User: The target is chorismate mutase from Alphaproteobacteria.

Target sequence: MRFPLFLVALAIAALSFTPAQAGETELSRLAGLLDQRLALGVEVARTKWNSGQPIQDVPREEAVIKATVTRAGELGIDPALARDIITAQIAASRVLQEGLHRDWKAAGQGRFADALDLGRDLRPKFDAMGRDLLAALKEAESVLKTDAGRSAMIQAGTEAMAGRPQAVRDTALAVFR

Starting minibinder: QRLSAEDRRRLVAAFRIFLRRNRIPPGISMAELLERFKRWLRRNKGLPPAAERVIEELKEAAR

Expert: All structures and binding effects here are computed by a model rather than measured.

User: If you tried N44K in the binder, what outcome for binding would you anticipate?

Expert: A predicted decline. Neither Asn44 nor Lys44, in helix 2, gives a reliably placed binder, so contacts cannot explain it. The starting sequence remains the working design.

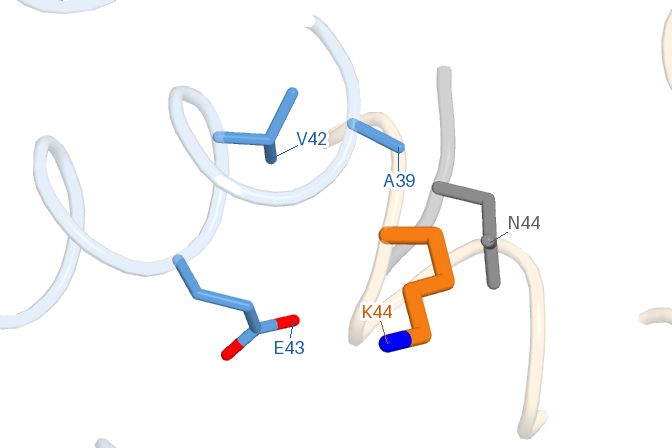
N44K, with the old side chain gray, the new one orange, and target Ala39, Val42 and Glu43 blue. In every panel, a dashed line is a polar contact in that particular model; the text counts only contacts that most of the models share.

User: Does A13G compromise recognition of the target?

Expert: No, predicted recognition improves. The binder now adopts a credible pose, with Gly13 in helix 1 grazing target Ala162. Losing the methyl group may let the helix approach that target loop. A13G joins the working design.

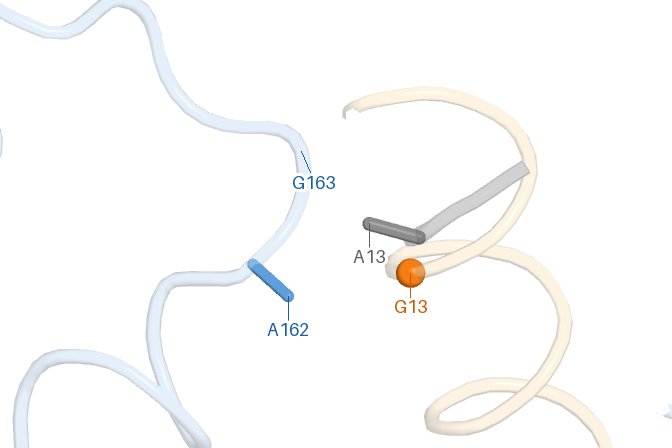
A13G beside target Ala162 and Gly163.

User: True or false: the L47Q mutant would outperform the working design in binding.

Expert: False, it is predicted to underperform. Leu47, in a binder loop, only brushes target Gly163, yet with polar glutamine the pose becomes uncertain. Such a light contact explains little.

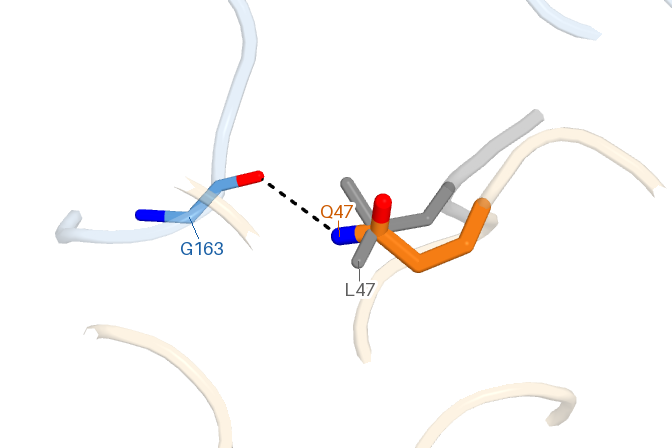
L47Q with target Gly163.

User: What would you anticipate from Q1D+G13V?

Expert: A large decline in predicted binding. Gln1, at the binder's tip, has no consistent contact, Gly13 lies against target Ala162, and the mutant cannot be placed reliably. Branched valine may crowd that loop, though the two mutations are not separated.

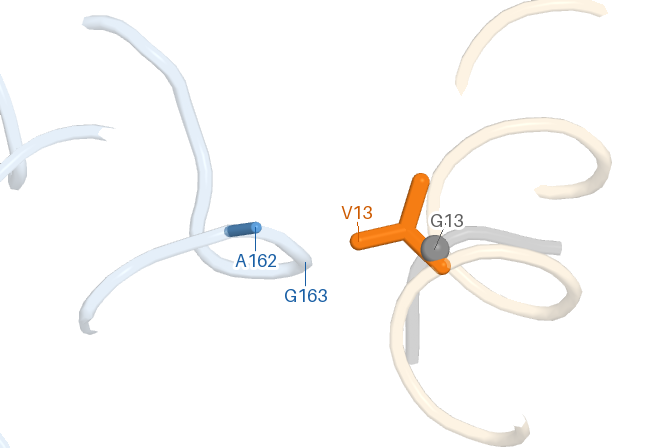
G13V beside target Ala162 and Gly163.

User: Does E6D+P48R compromise recognition?

Expert: Yes, predicted recognition suffers. Glu6 in helix 1 forms a salt bridge with target Arg169, while the binder's loop residue Pro48 has no regular partner. The mutant lacks a dependable pose; either the shorter acid or a loosened loop could be responsible.

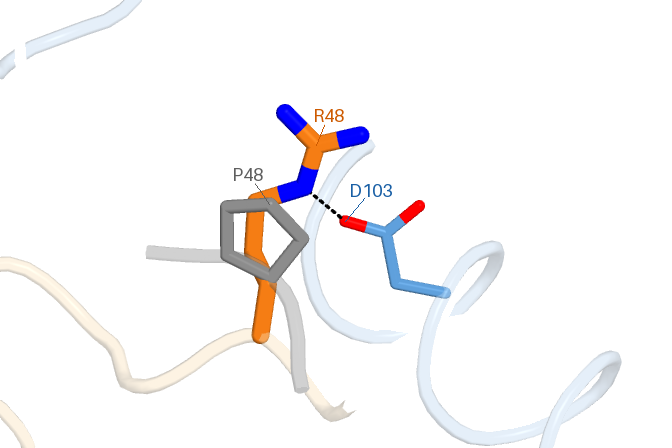
P48R with target Asp103.

User: True or false: A14M would bind better than the working design.

Expert: False, it is expected to do far worse. Binder Ala14, in helix 1, skims target Ala162 and Gly163, and methionine leaves the pose unresolved. There is probably too little room for a long side chain.

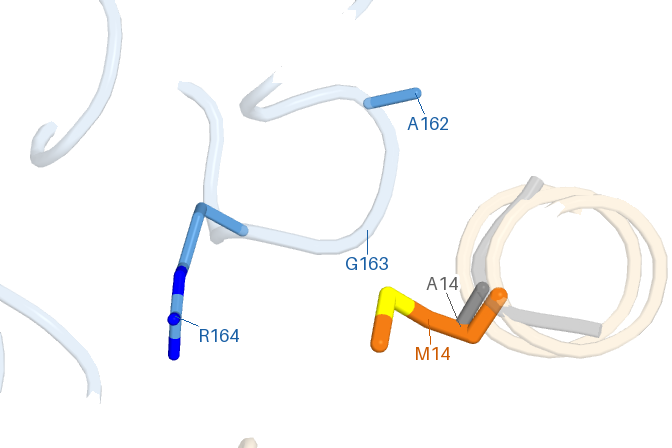
A14M near target Ala162, Gly163 and Arg164.

User: What would V12A+K45Y do to binding?

Expert: A large improvement is predicted, and both mutations enter the working design. In helix 1, Val12 lightly touches target Leu10 and Ala13, whereas Ala12 has no persistent contact. In helix 2, Lys45 pairs with target Asp35 and hydrogen-bonds to the backbone of Ala160 and Ala162, but presses against the like-charged Arg164. Tyr45 instead rests on target Gly163 and Arg164.

Elsewhere, binder Arg42 gains a backbone hydrogen bond to target Arg46, and binder Asn44 meets target Ala39. Less bulk at 12 or less repulsion at 45 might help, but neither can be credited alone.

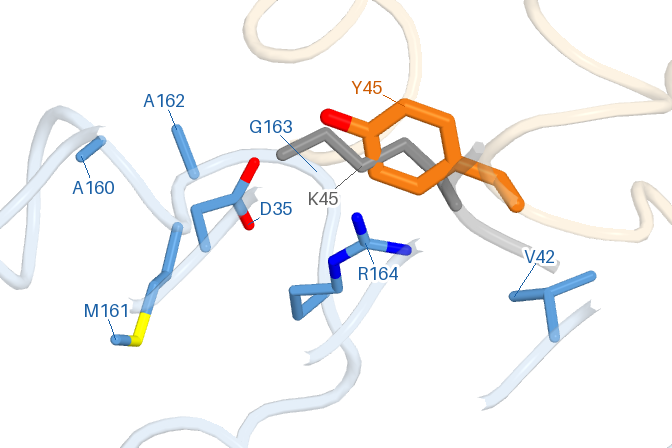
K45Y with target Asp35, Gly163 and Arg164.

User: Does R10F+N44S compromise recognition?

Expert: Yes, severely, in the prediction. Arg10 in helix 1 hydrogen-bonds to the target's Gly163 backbone and lies along Gly163, Arg164 and Pro165. Binder Asn44 touches target Ala39 and makes a backbone hydrogen bond to Arg164. The mutant has no trustworthy pose. Phenylalanine's side chain cannot hydrogen-bond as arginine's does, and serine has less reach, so either could contribute.

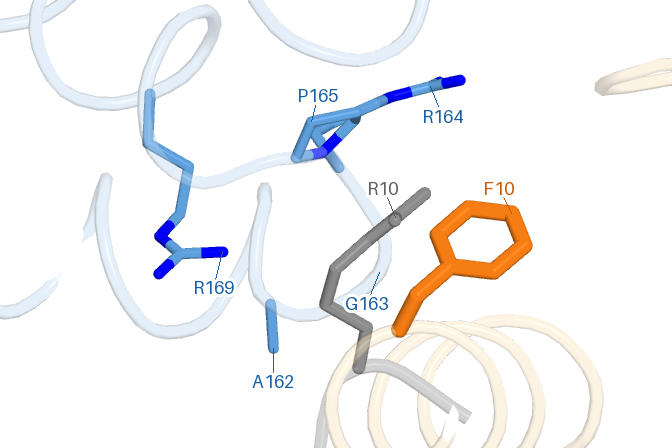
R10F with target Gly163, Arg164 and Pro165.

User: True or false: M30L would outperform the working design.

Expert: False, the two are predicted to tie. Neither side chain at this helix 2 position consistently reaches the target. The hydrogen bond from binder Arg42 to target Arg46 disappears without evident cost. Met30 stays.

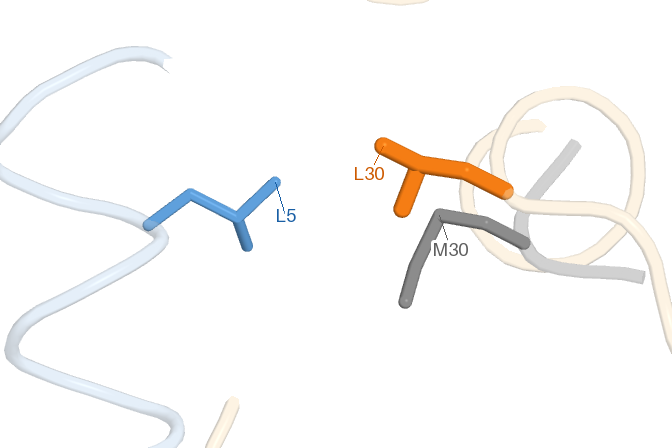
M30L with target Leu5.

User: What binding outcome would you expect from L19F?

Expert: Essentially no predicted change. Leucine and phenylalanine both sit against target Ala14 from helix 1, suggesting either hydrophobic group serves. Binder Arg42 again loses its backbone hydrogen bond, and Leu19 is retained.

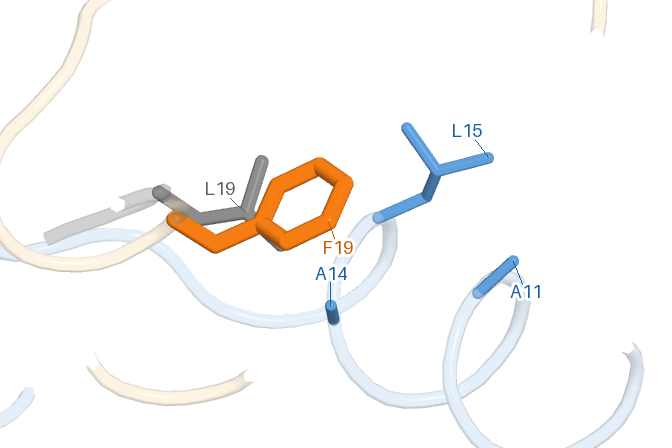
L19F near target Ala11, Ala14 and Leu15.

User: Does Y45R compromise recognition?

Expert: No, modelled recognition is about the same, so Tyr45 stays. Arginine gives up tyrosine's contact with target Gly163 and recovers lysine's: the Asp35 salt bridge, hydrogen bonds to the Ala160 and Ala162 backbone, and a like charge against Arg164. Binder Arg21 and Arg43 gain hydrogen bonds to the backbone of target Ala160 and Asp114, respectively, while binder Arg10, Arg42 and Asn44 lose contacts.

These changes may cancel. A positive charge is tolerated here, which hints that V12A mattered in the earlier pair.

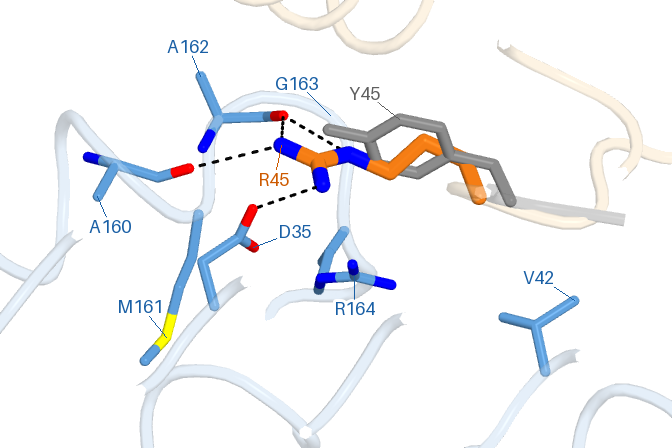
Y45R with target Asp35, Ala160, Ala162 and Arg164.

User: True or false: R20E would beat the working design at binding.

Expert: False, a tie is expected, and Arg20 stays. This helix 1 arginine leans on target Phe17, while glutamate finds no lasting partner. Binder Arg42 loses its backbone hydrogen bond, but binder Arg16 gains one to the backbone of target Glu159, perhaps compensating.

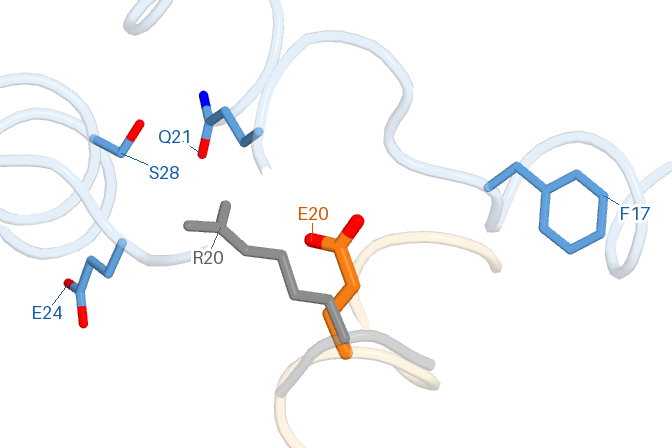
R20E with target Phe17, Gln21 and Glu24.

User: What would you anticipate from E6D alone?

Expert: Essentially no change in computed binding, so Glu6 remains. It now only grazes target Gln166 and Arg169, and aspartate makes no stable contact. Because the earlier salt bridge is already absent, this does not pin the E6D+P48R decline on P48R.

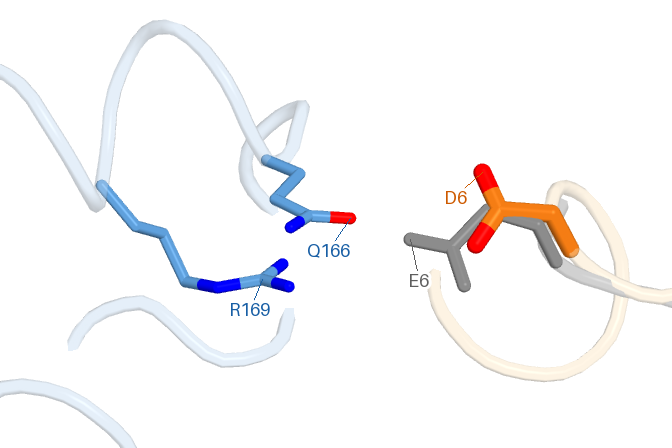
E6D with target Gln166 and Arg169.

User: Does F15W compromise recognition?

Expert: No, predicted recognition is essentially unaffected. Phe15 in helix 1 nestles against target Leu10, whereas tryptophan just reaches target Ala14. The contacts do not explain why that loss is tolerated. Phe15 is kept.

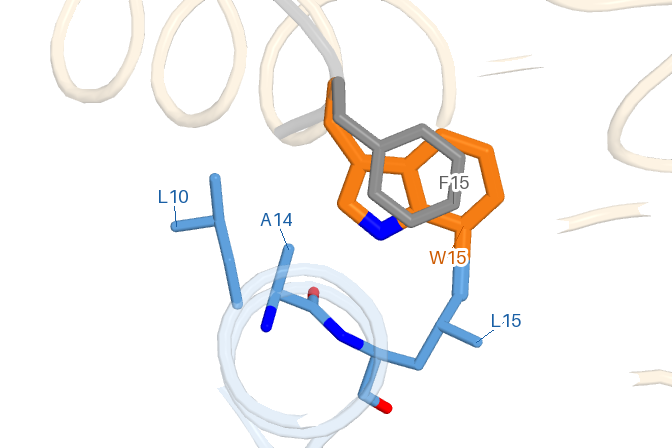
F15W near target Leu10, Ala14 and Leu15.

User: True or false: I17V would outperform the working design.

Expert: False, they tie in the prediction. Both residues contact target Ala160 from helix 1, so isoleucine's extra carbon seems dispensable. Ile17 stays.

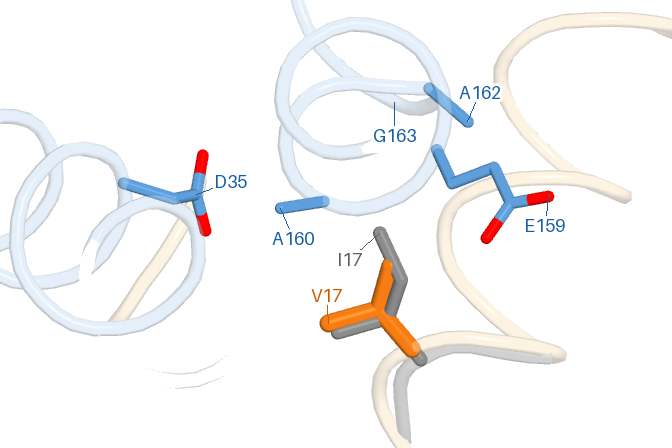
I17V with target Glu159, Ala160 and Ala162.

User: If you tried R8D, what would you expect for binding?

Expert: A predicted improvement, and R8D joins the working design. Arg8 in helix 1 lies against target Phe6. Aspartate fits against target Pro4 and Leu5 and hydrogen-bonds to the backbone of Leu5 and Phe6. It plausibly caps the start of that target helix, where exposed amide groups suit a short, negative side chain. Binder Arg9 and Ala12 also gain contact with target Leu5, and binder Phe15 with target Phe6, although binder Arg42 loses its backbone hydrogen bond.

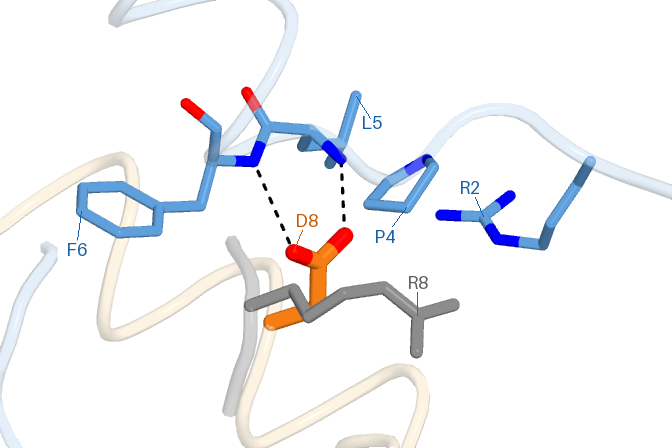
R8D with target Pro4, Leu5 and Phe6.

User: Does R21Y compromise recognition?

Expert: Yes, predicted recognition is compromised. Arg21 in helix 1 sits against target Asp35 in a salt bridge, while tyrosine merely brushes target Gly32. Losing the charge pair is the likely cost, and Arg21 stays.

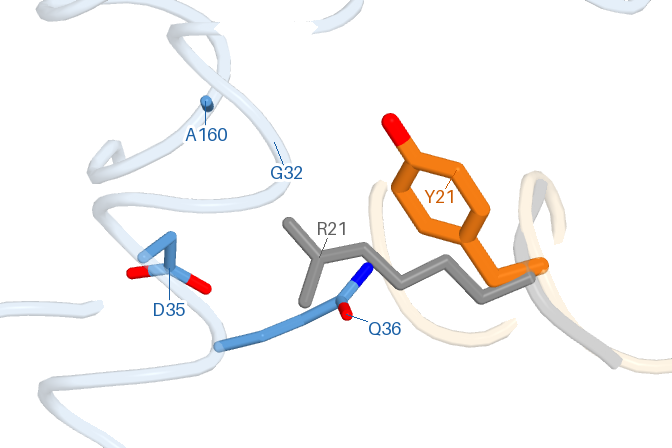
R21Y with target Gly32 and Asp35.

User: Which design is best overall, and what does this target want from a binder?

Expert: The best carries R8D+V12A+A13G+K45Y. It has a confidently modelled interface and is predicted to bind far better than the start.

Final sequence: QRLSAEDDRRLAGAFRIFLRRNRIPPGISMAELLERFKRWLRRNYGLPPAAERVIEELKEAAR

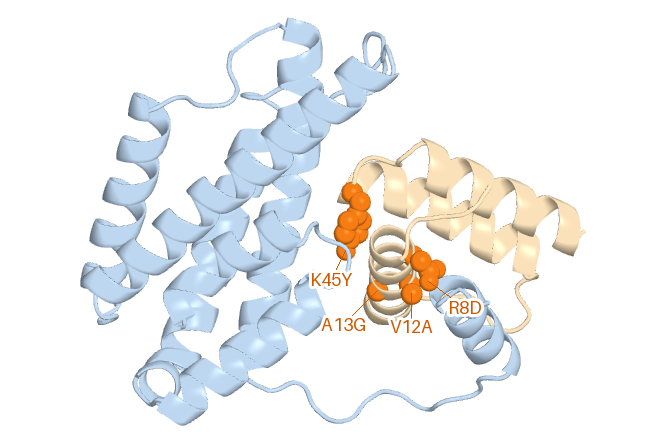
The final complex, with the target pale blue, the binder pale orange, and side chains that differ from the start as orange spheres.

The predictions favor a hydrophobic face against the target's N-terminal helix. Binder Leu11, Ala12, Phe15, Phe37, Val54, Ile55 and Leu58 gather around target Phe6, while binder Leu34 and Met30 cover target Leu10 and Ala14. Where that helix begins, they favor aspartate at binder position 8 to accept backbone hydrogen bonds.

Along the target loop from Ala162 to Pro165, they favor small residues at binder positions 13 and 14, with hydrogen bonds from Arg10 and Asn44 and either tyrosine or arginine at 45. Binder Arg21 supplies a positive charge for target Asp35, and binder Arg20, Arg42 and Arg43 pair with other target acids.

Conservative hydrophobic swaps at binder positions 15, 17, 19 and 30 make little predicted difference. The changes to avoid, on these predictions, are bulk at 13 or 14, losing the charge at 21, lysine at 44, glutamine at 47, and the pairs R10F+N44S and E6D+P48R.